Interviewer: The target is omega-amidase from Pleocyemata: MASKLRLALIQMSVGDNKAKNIARAVQLIREAAGGGAQLVALPECFNSPYGTNYFHQYAETIPGESTEALSTVAKKFGLYIVGGSIPERDEDKVYNTCTVWGPQGDMIAKYRKYSLHRATIPNSSHTTLTEYLHSSIYVAVVRS

The starting nanobody, numbered sequentially along its chain, is: EVQLVESGGGLVQAGGSLRLSCVASGIIIKNHYMAWYRQPPGNERDWVATIRDERLVYADSVKGRFTVSRDNAKNTLYLQMNSLEPEDTATYYCWDLIDNIWGQGTLVTVSS

Here is the predicted structure of the unmutated complex.
Amino acid sequence: MASKLRLALIQMSVGDNKAKNIARAVQLIREAAGGGAQLVALPECFNSPYGTNYFHQYAETIPGESTEALSTVAKKFGLYIVGGSIPERDEDKVYNTCTVWGPQGDMIAKYRKYSLHRATIPNSSHTTLTEYLHSSIYVAVVRS
Amino acid sequence: EVQLVESGGGLVQAGGSLRLSCVASGIIIKNHYMAWYRQPPGNERDWVATIRDERLVYADSVKGRFTVSRDNAKNTLYLQMNSLEPEDTATYYCWDLIDNIWGQGTLVTVSS
Repeated sequence: MASKLRLALIQMSVGDNKAKNIARAVQLIREAAGGGAQLVALPECFNSPYGTNYFHQYAETIPGESTEALSTVAKKFGLYIVGGSIPERDEDKVYNTCTVWGPQGDMIAKYRKYSLHRATIPNSSHTTLTEYLHSSIYVAVVRS
Repeated sequence: EVQLVESGGGLVQAGGSLRLSCVASGIIIKNHYMAWYRQPPGNERDWVATIRDERLVYADSVKGRFTVSRDNAKNTLYLQMNSLEPEDTATYYCWDLIDNIWGQGTLVTVSS
């Protein structure tokens, strides 16, 4: 018996206003849920402009502003969310961090790709849930 | 129609306290995930705190000084602000995360 996974890949414009970026991500996740998505994936640095000049300015702790929003919408809509990445501050260091959220709002994975303190950031997005790709997959791109 | 109305702002001396209110209509705040934000003059809105169910999360800059609570009977969210500093001067907004609805804001000015 084949399992089917409805996946939505979010594409969005990212501005310099973190709250506005978060609000747009939440709206796109809502739209994806309304379209039947069971797993939603956000882009890298969905909450902030990309670049070494911005990472320290926009860095936040986990839990924090962005991750509380992701947890909330994952629980509200009963979704798995791959939270793209955000700049995460932990003491003096900033990391490019992906979080994954389950349908109960729990953080089921946290992965620090790289320390942004070193100012070298590989362009990698290997944080998706690849084991779900064994089934028939329906992909929707939700863009702002 | 969801509406959020903040009140309780005003002028206060450093070290003082204020309690802000956010009265909701069109939703039942017990079932919603709410947040407080603030916008200092000439700056972007900064996150202050989030409340959902029994979970409260605060920005580092306000931990230990600010407390979020709610009164479900009055459908009202509160922000108790203690040990206020001039850097706390801002317009304070409540936010319904899921519906993406903001209140109009209430101005808090902390004088030295």

Designer: All structures and binding effects here are computed predictions, not laboratory measurements.

Interviewer: The first mutant is I28->D + L56->I, in the binder's CDR1 and CDR2, where neither residue steadily touches the target. Does it damage binding?

Designer: It doesn't; predicted binding improves, and this becomes the parent, the design we build on. Neither new residue makes steady contact either. The binder's R52 settles against target S71 but loses its salt bridge to E68, so the contacts don't really explain the gain.

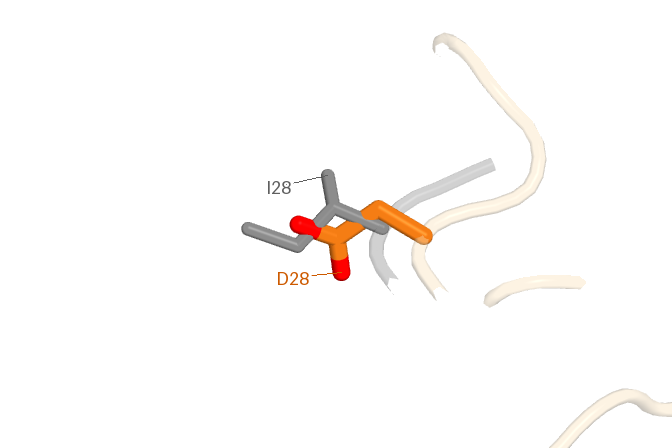
I28->D, with no target residue near enough to draw; close-ups show old side chains in gray, new ones in orange and target residues in blue. Only one of the repeated predictions is pictured each time, with dashes for its possible hydrogen bonds; the discussion ignores those that don't recur across predictions.

Interviewer: In CDR2, T50 grazes target E68, and R52 hydrogen-bonds to target S71 and T72. In CDR3, D99 brushes target R30. Good or bad for binding: T50->R + R52->K + D99->S?

Designer: Very bad, by prediction, so the parent stays. The binder docks differently, and none of the new residues holds a steady contact. Lost hydrogen bonds or crowding at position 50 could be responsible, but the three mutations can't be separated.

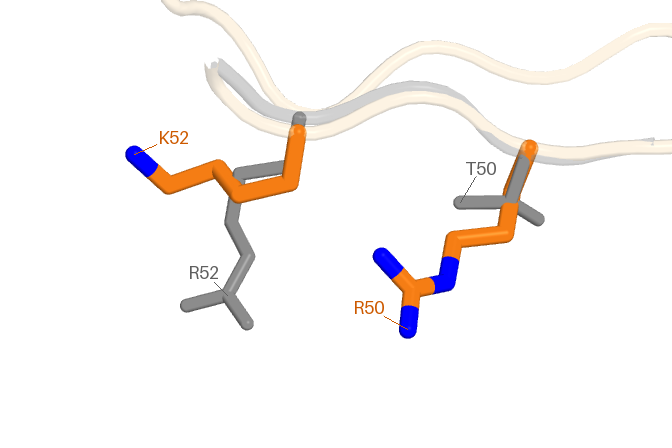
R52->K and T50->R, with the old binder laid onto the new pose and no target residue near enough to draw.

Interviewer: CDR2's R55 forms a salt bridge with target E68, which V57 also leans against. Would R55->T + V57->S tighten or loosen the grip?

Designer: Loosen it greatly, in the model. T55 has no steady contact. S57 hydrogen-bonds to E68 and the binder's R52 regains its bridge there, but these apparently can't replace the original pair's charge and nonpolar cover.

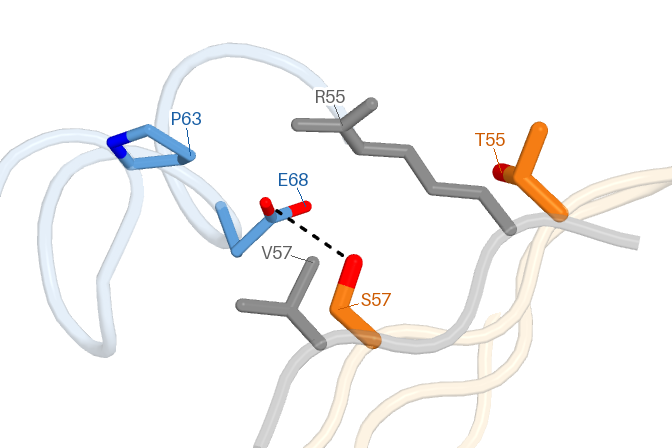
V57->S and R55->T beside target P63 and E68.

Interviewer: In CDR3, L97 rests on target V26 and A69, while I98's backbone hydrogen-bonds to target R30, which D99 skims. What would you anticipate from L97->I + I98->M + D99->S?

Designer: A steep predicted decline. I97 trades V26 and A69 for target T72. M98 keeps the backbone bond and touches T72 and K76, and S99 still skims R30. Leaving the nonpolar V26 and A69 patch may be costly, though no single mutation can be blamed.

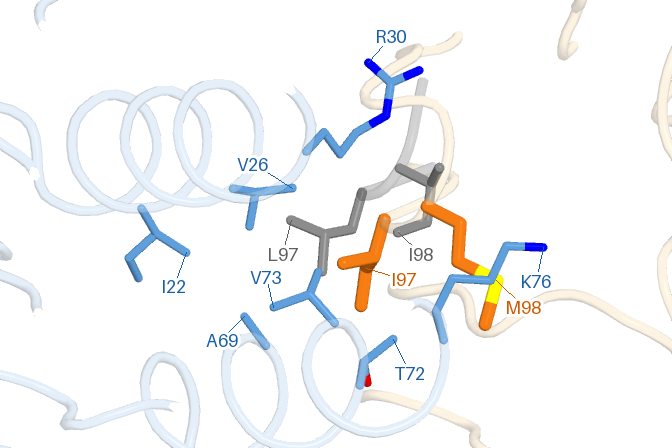
L97->I and I98->M with target V26, R30, A69, T72 and K76.

Interviewer: CDR1's Y33 lies across target E68, A69 and T72. True or false: the Y33->L mutant binds less tightly than the parent.

Designer: False; predicted binding is roughly equal, and we keep the parent. Leucine touches only T72, while the binder's T50 moves against E68. The ring's wider coverage seems dispensable.

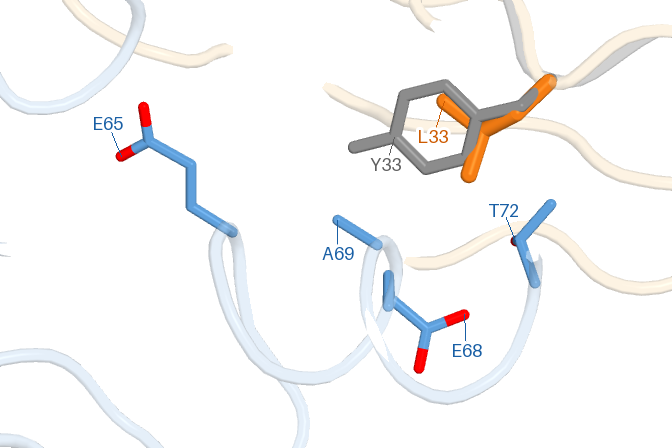
Y33->L with target E65, E68, A69 and T72.

Interviewer: Assess whether D99->E alone damages binding. The binder's aspartate has only that faint contact with target R30.

Designer: It does; predicted binding suffers badly. E99 makes no steady contact, and the binder's W95 comes off target A23, although Y33 and R52 gain polar contacts. The charge is unchanged, so perhaps the shorter side chain supports CDR3's shape. The contacts alone don't explain so large a drop.

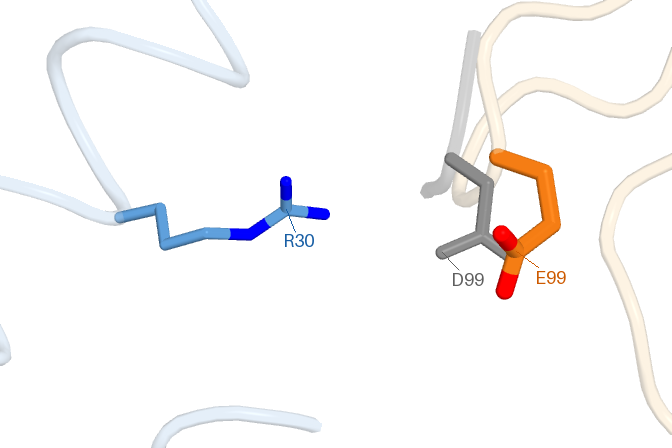
D99->E near target R30.

Interviewer: Back to the binder's Y33, against target E68, A69 and T72. Good or bad: Y33->Q?

Designer: Good, according to the prediction, and it's the new parent. Q33 sits against T72 and hydrogen-bonds to it, though the binder's R52 and W95 each lose some packing. Threonine offers both a methyl and a hydroxyl, so glutamine may succeed by adding a polar bond that leucine's side chain cannot make.

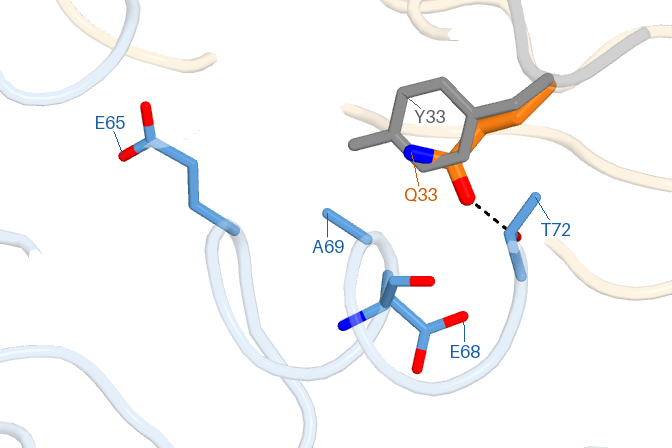
Y33->Q with target E65, E68, A69 and T72.

Interviewer: The binder's L97 now touches target V26, A69 and T72. Would L97->I alone tighten or loosen the grip?

Designer: Loosen it, the model says. Isoleucine keeps only V26, and gains elsewhere, including a hydrogen bond from binder E44 to target N17, don't compensate. It branches closer to the backbone than leucine, which probably prevents it from spanning this patch.

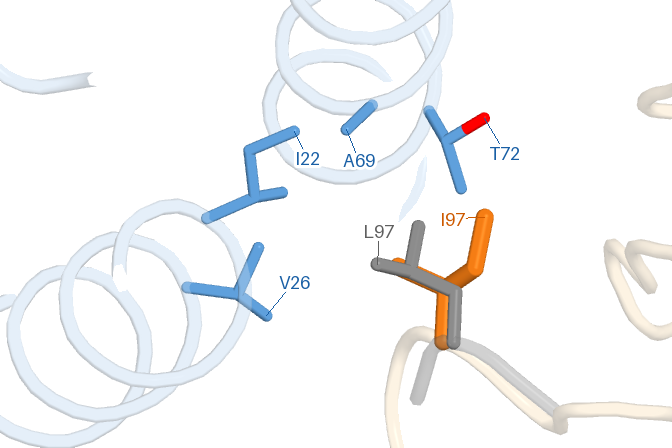
L97->I with target I22, V26, A69 and T72.

Interviewer: Q33 has its hydrogen bond to target T72, and CDR3's N100 rests on target A23. What would you expect from Q33->L + N100->D?

Designer: A decline in predicted binding. D100 still meets A23. L33 touches T72 without the hydrogen bond, and the binder's L97 slips off T72. I suspect the missing bond, although this pair alone can't establish that.

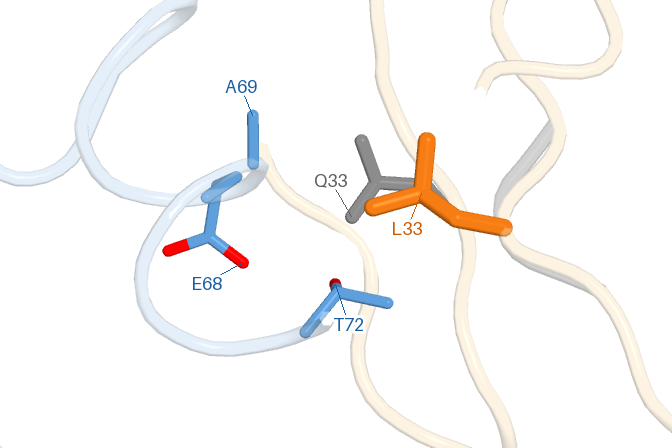
Q33->L with target E68, A69 and T72.

Interviewer: Q33->K replaces that same partner of target T72. True or false: this mutant binds less tightly than the parent.

Designer: True, and by a wide predicted margin. No reliable binding arrangement emerges, so there are no contacts to interpret. A long, positive side chain may fit poorly where a neutral amide works, perhaps because target K75 is nearby.

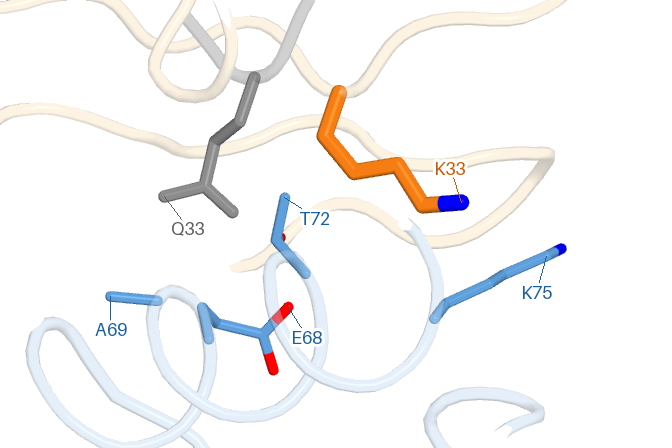
Q33->K with target E68, A69, T72 and K75.

Interviewer: The binder's R55 bridges to target E68, L97 covers V26, A69 and T72, and I98 meets R30 and K76. Does R55->Y + L97->Q + I98->V damage binding?

Designer: It does; predicted binding suffers severely, and again the model can't place the binder with confidence. Removing a salt bridge while putting a polar group on a nonpolar patch is a plausible cause, but the individual shares are unknown.

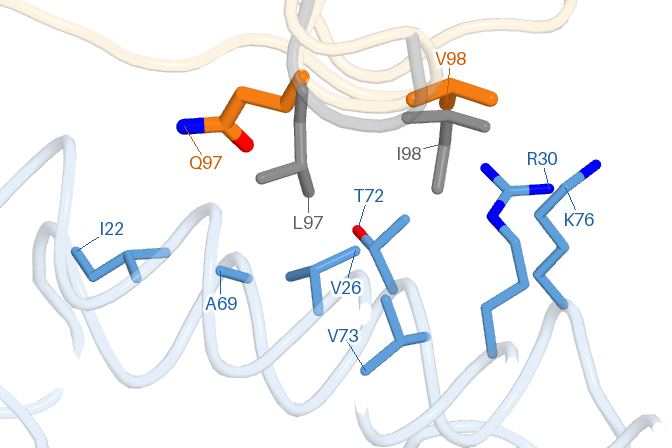
L97->Q and I98->V laid onto the parent's pose, with target V26, R30, A69, T72 and K76.

Interviewer: Good or bad: N100->D by itself, where the binder touches target A23?

Designer: Neither, in the prediction, so the parent stands. Aspartate is about asparagine's size and keeps the A23 contact. That points to Q33->L as the likely cause of the earlier pair's decline.

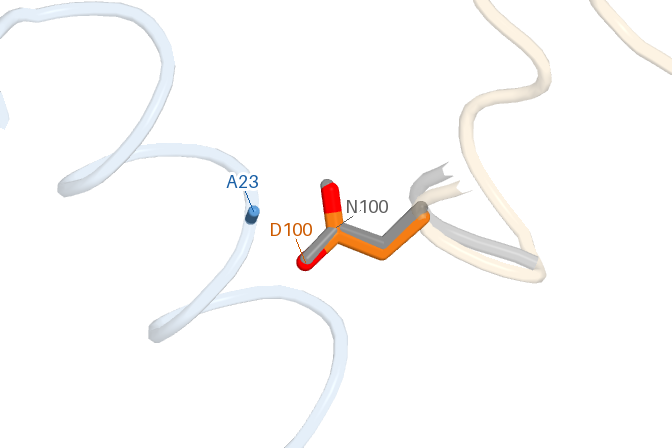
N100->D beside target A23.

Interviewer: CDR1's N31 has no steady contact. I98 bonds through its backbone to target R30 and leans on target K76. Would N31->D + I98->F tighten or loosen the grip?

Designer: Neither, likely; the prediction is about level, and we don't adopt it. D31 makes no steady contact, while F98 keeps both interactions and adds target T72. A backbone bond needs no particular side chain, which may help position 98 accept a ring.

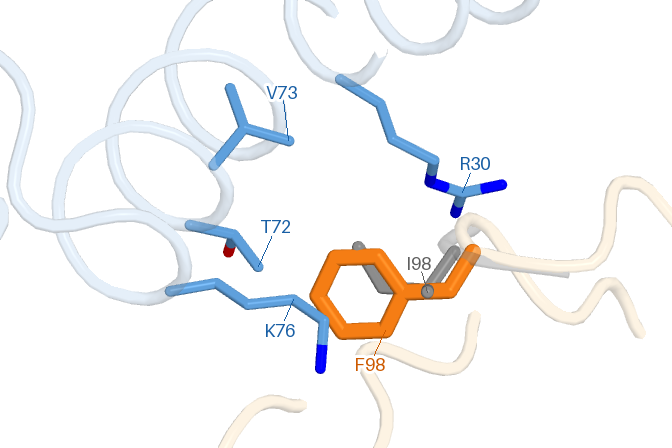
I98->F with target R30, T72, V73 and K76.

Interviewer: The binder's R52 bridges to target E68 and hydrogen-bonds to S71 and T72. I98 meets target R30 and K76, and N100 meets A23. What would you anticipate from R52->Y + I98->L + N100->D?

Designer: A predicted improvement, making this the parent. Y52 gives up those polar bonds and lies against T72. L98 keeps its predecessor's contacts and adds a backbone bond to target Q27, while D100 stays on A23. The binder's N31 gains a backbone bond to K76 and W95 reaches A19, though L97 leaves T72. Since N100->D was neutral alone, the other two probably help the loops seat better, but I can't divide the credit.

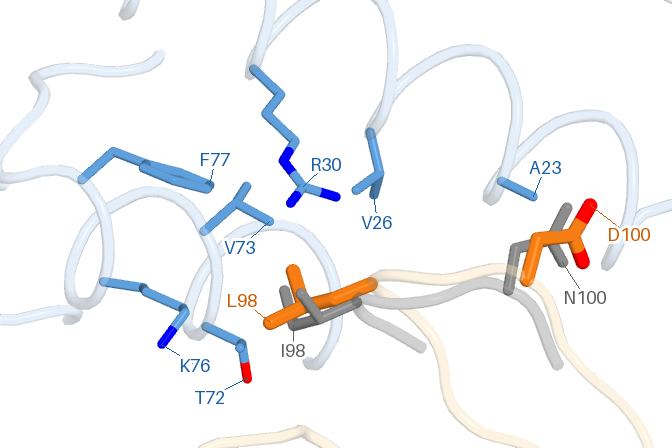
I98->L and N100->D with target A23, V26, R30, T72 and K76.

Interviewer: The binder's L97 still covers target V26 and A69. True or false: the L97->A mutant binds less tightly than the parent.

Designer: True; it is predicted to bind far less tightly. Alanine only grazes V26, and the binder's Q33 reaching A69 doesn't make up for it. Shortening the side chain probably leaves a hydrophobic gap. With the isoleucine result, this suggests both size and shape matter.

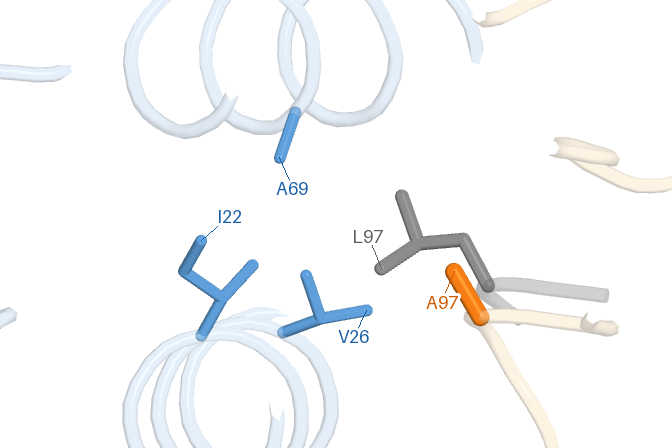
L97->A with target I22, V26 and A69.

Interviewer: Which design is best overall?

Designer: The one carrying I28->D + Y33->Q + R52->Y + L56->I + I98->L + N100->D. Its modelled interface is confident, and its predicted binding is far better than the starting design's.

Its sequence is: EVQLVESGGGLVQAGGSLRLSCVASGIDIKNHQMAWYRQPPGNERDWVATIYDERIVYADSVKGRFTVSRDNAKNTLYLQMNSLEPEDTATYYCWDLLDDIWGQGTLVTVSS

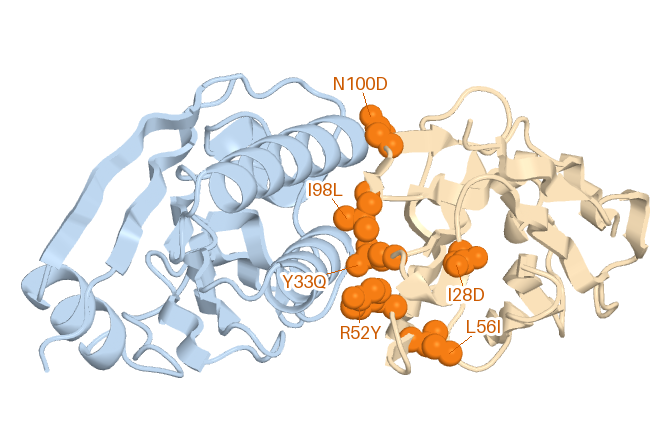
The final complex, with the target pale blue, the binder pale orange and side chains that differ from the start as orange spheres.

Interviewer: What does this target want from a binder?

Designer: The predictions favor covering its two helical stretches, around A19 to R30 and E65 to K76. The clearest preferences are binder L97 on target V26 and A69, and a neutral hydrogen-bonding side chain, Q33, at target T72.

Binder R55 and V57 supply positive charge and nonpolar cover at target E68, though they were only changed alongside other residues. Position 98 bonds through its backbone to target Q27 and R30 and accepts several bulky hydrophobic side chains, while position 52 can be aromatic. The binder's Y37 and W47 at target E65, D53 at K75 and W95 at A19 also carry the modelled interface, but were never varied.

The predictions argue against shrinking or reshaping the binder's L97, putting lysine at 33, or replacing R55 and V57 together with small polar residues. They also favor keeping D99: despite its faint contact, every mutant that replaces it fares much worse.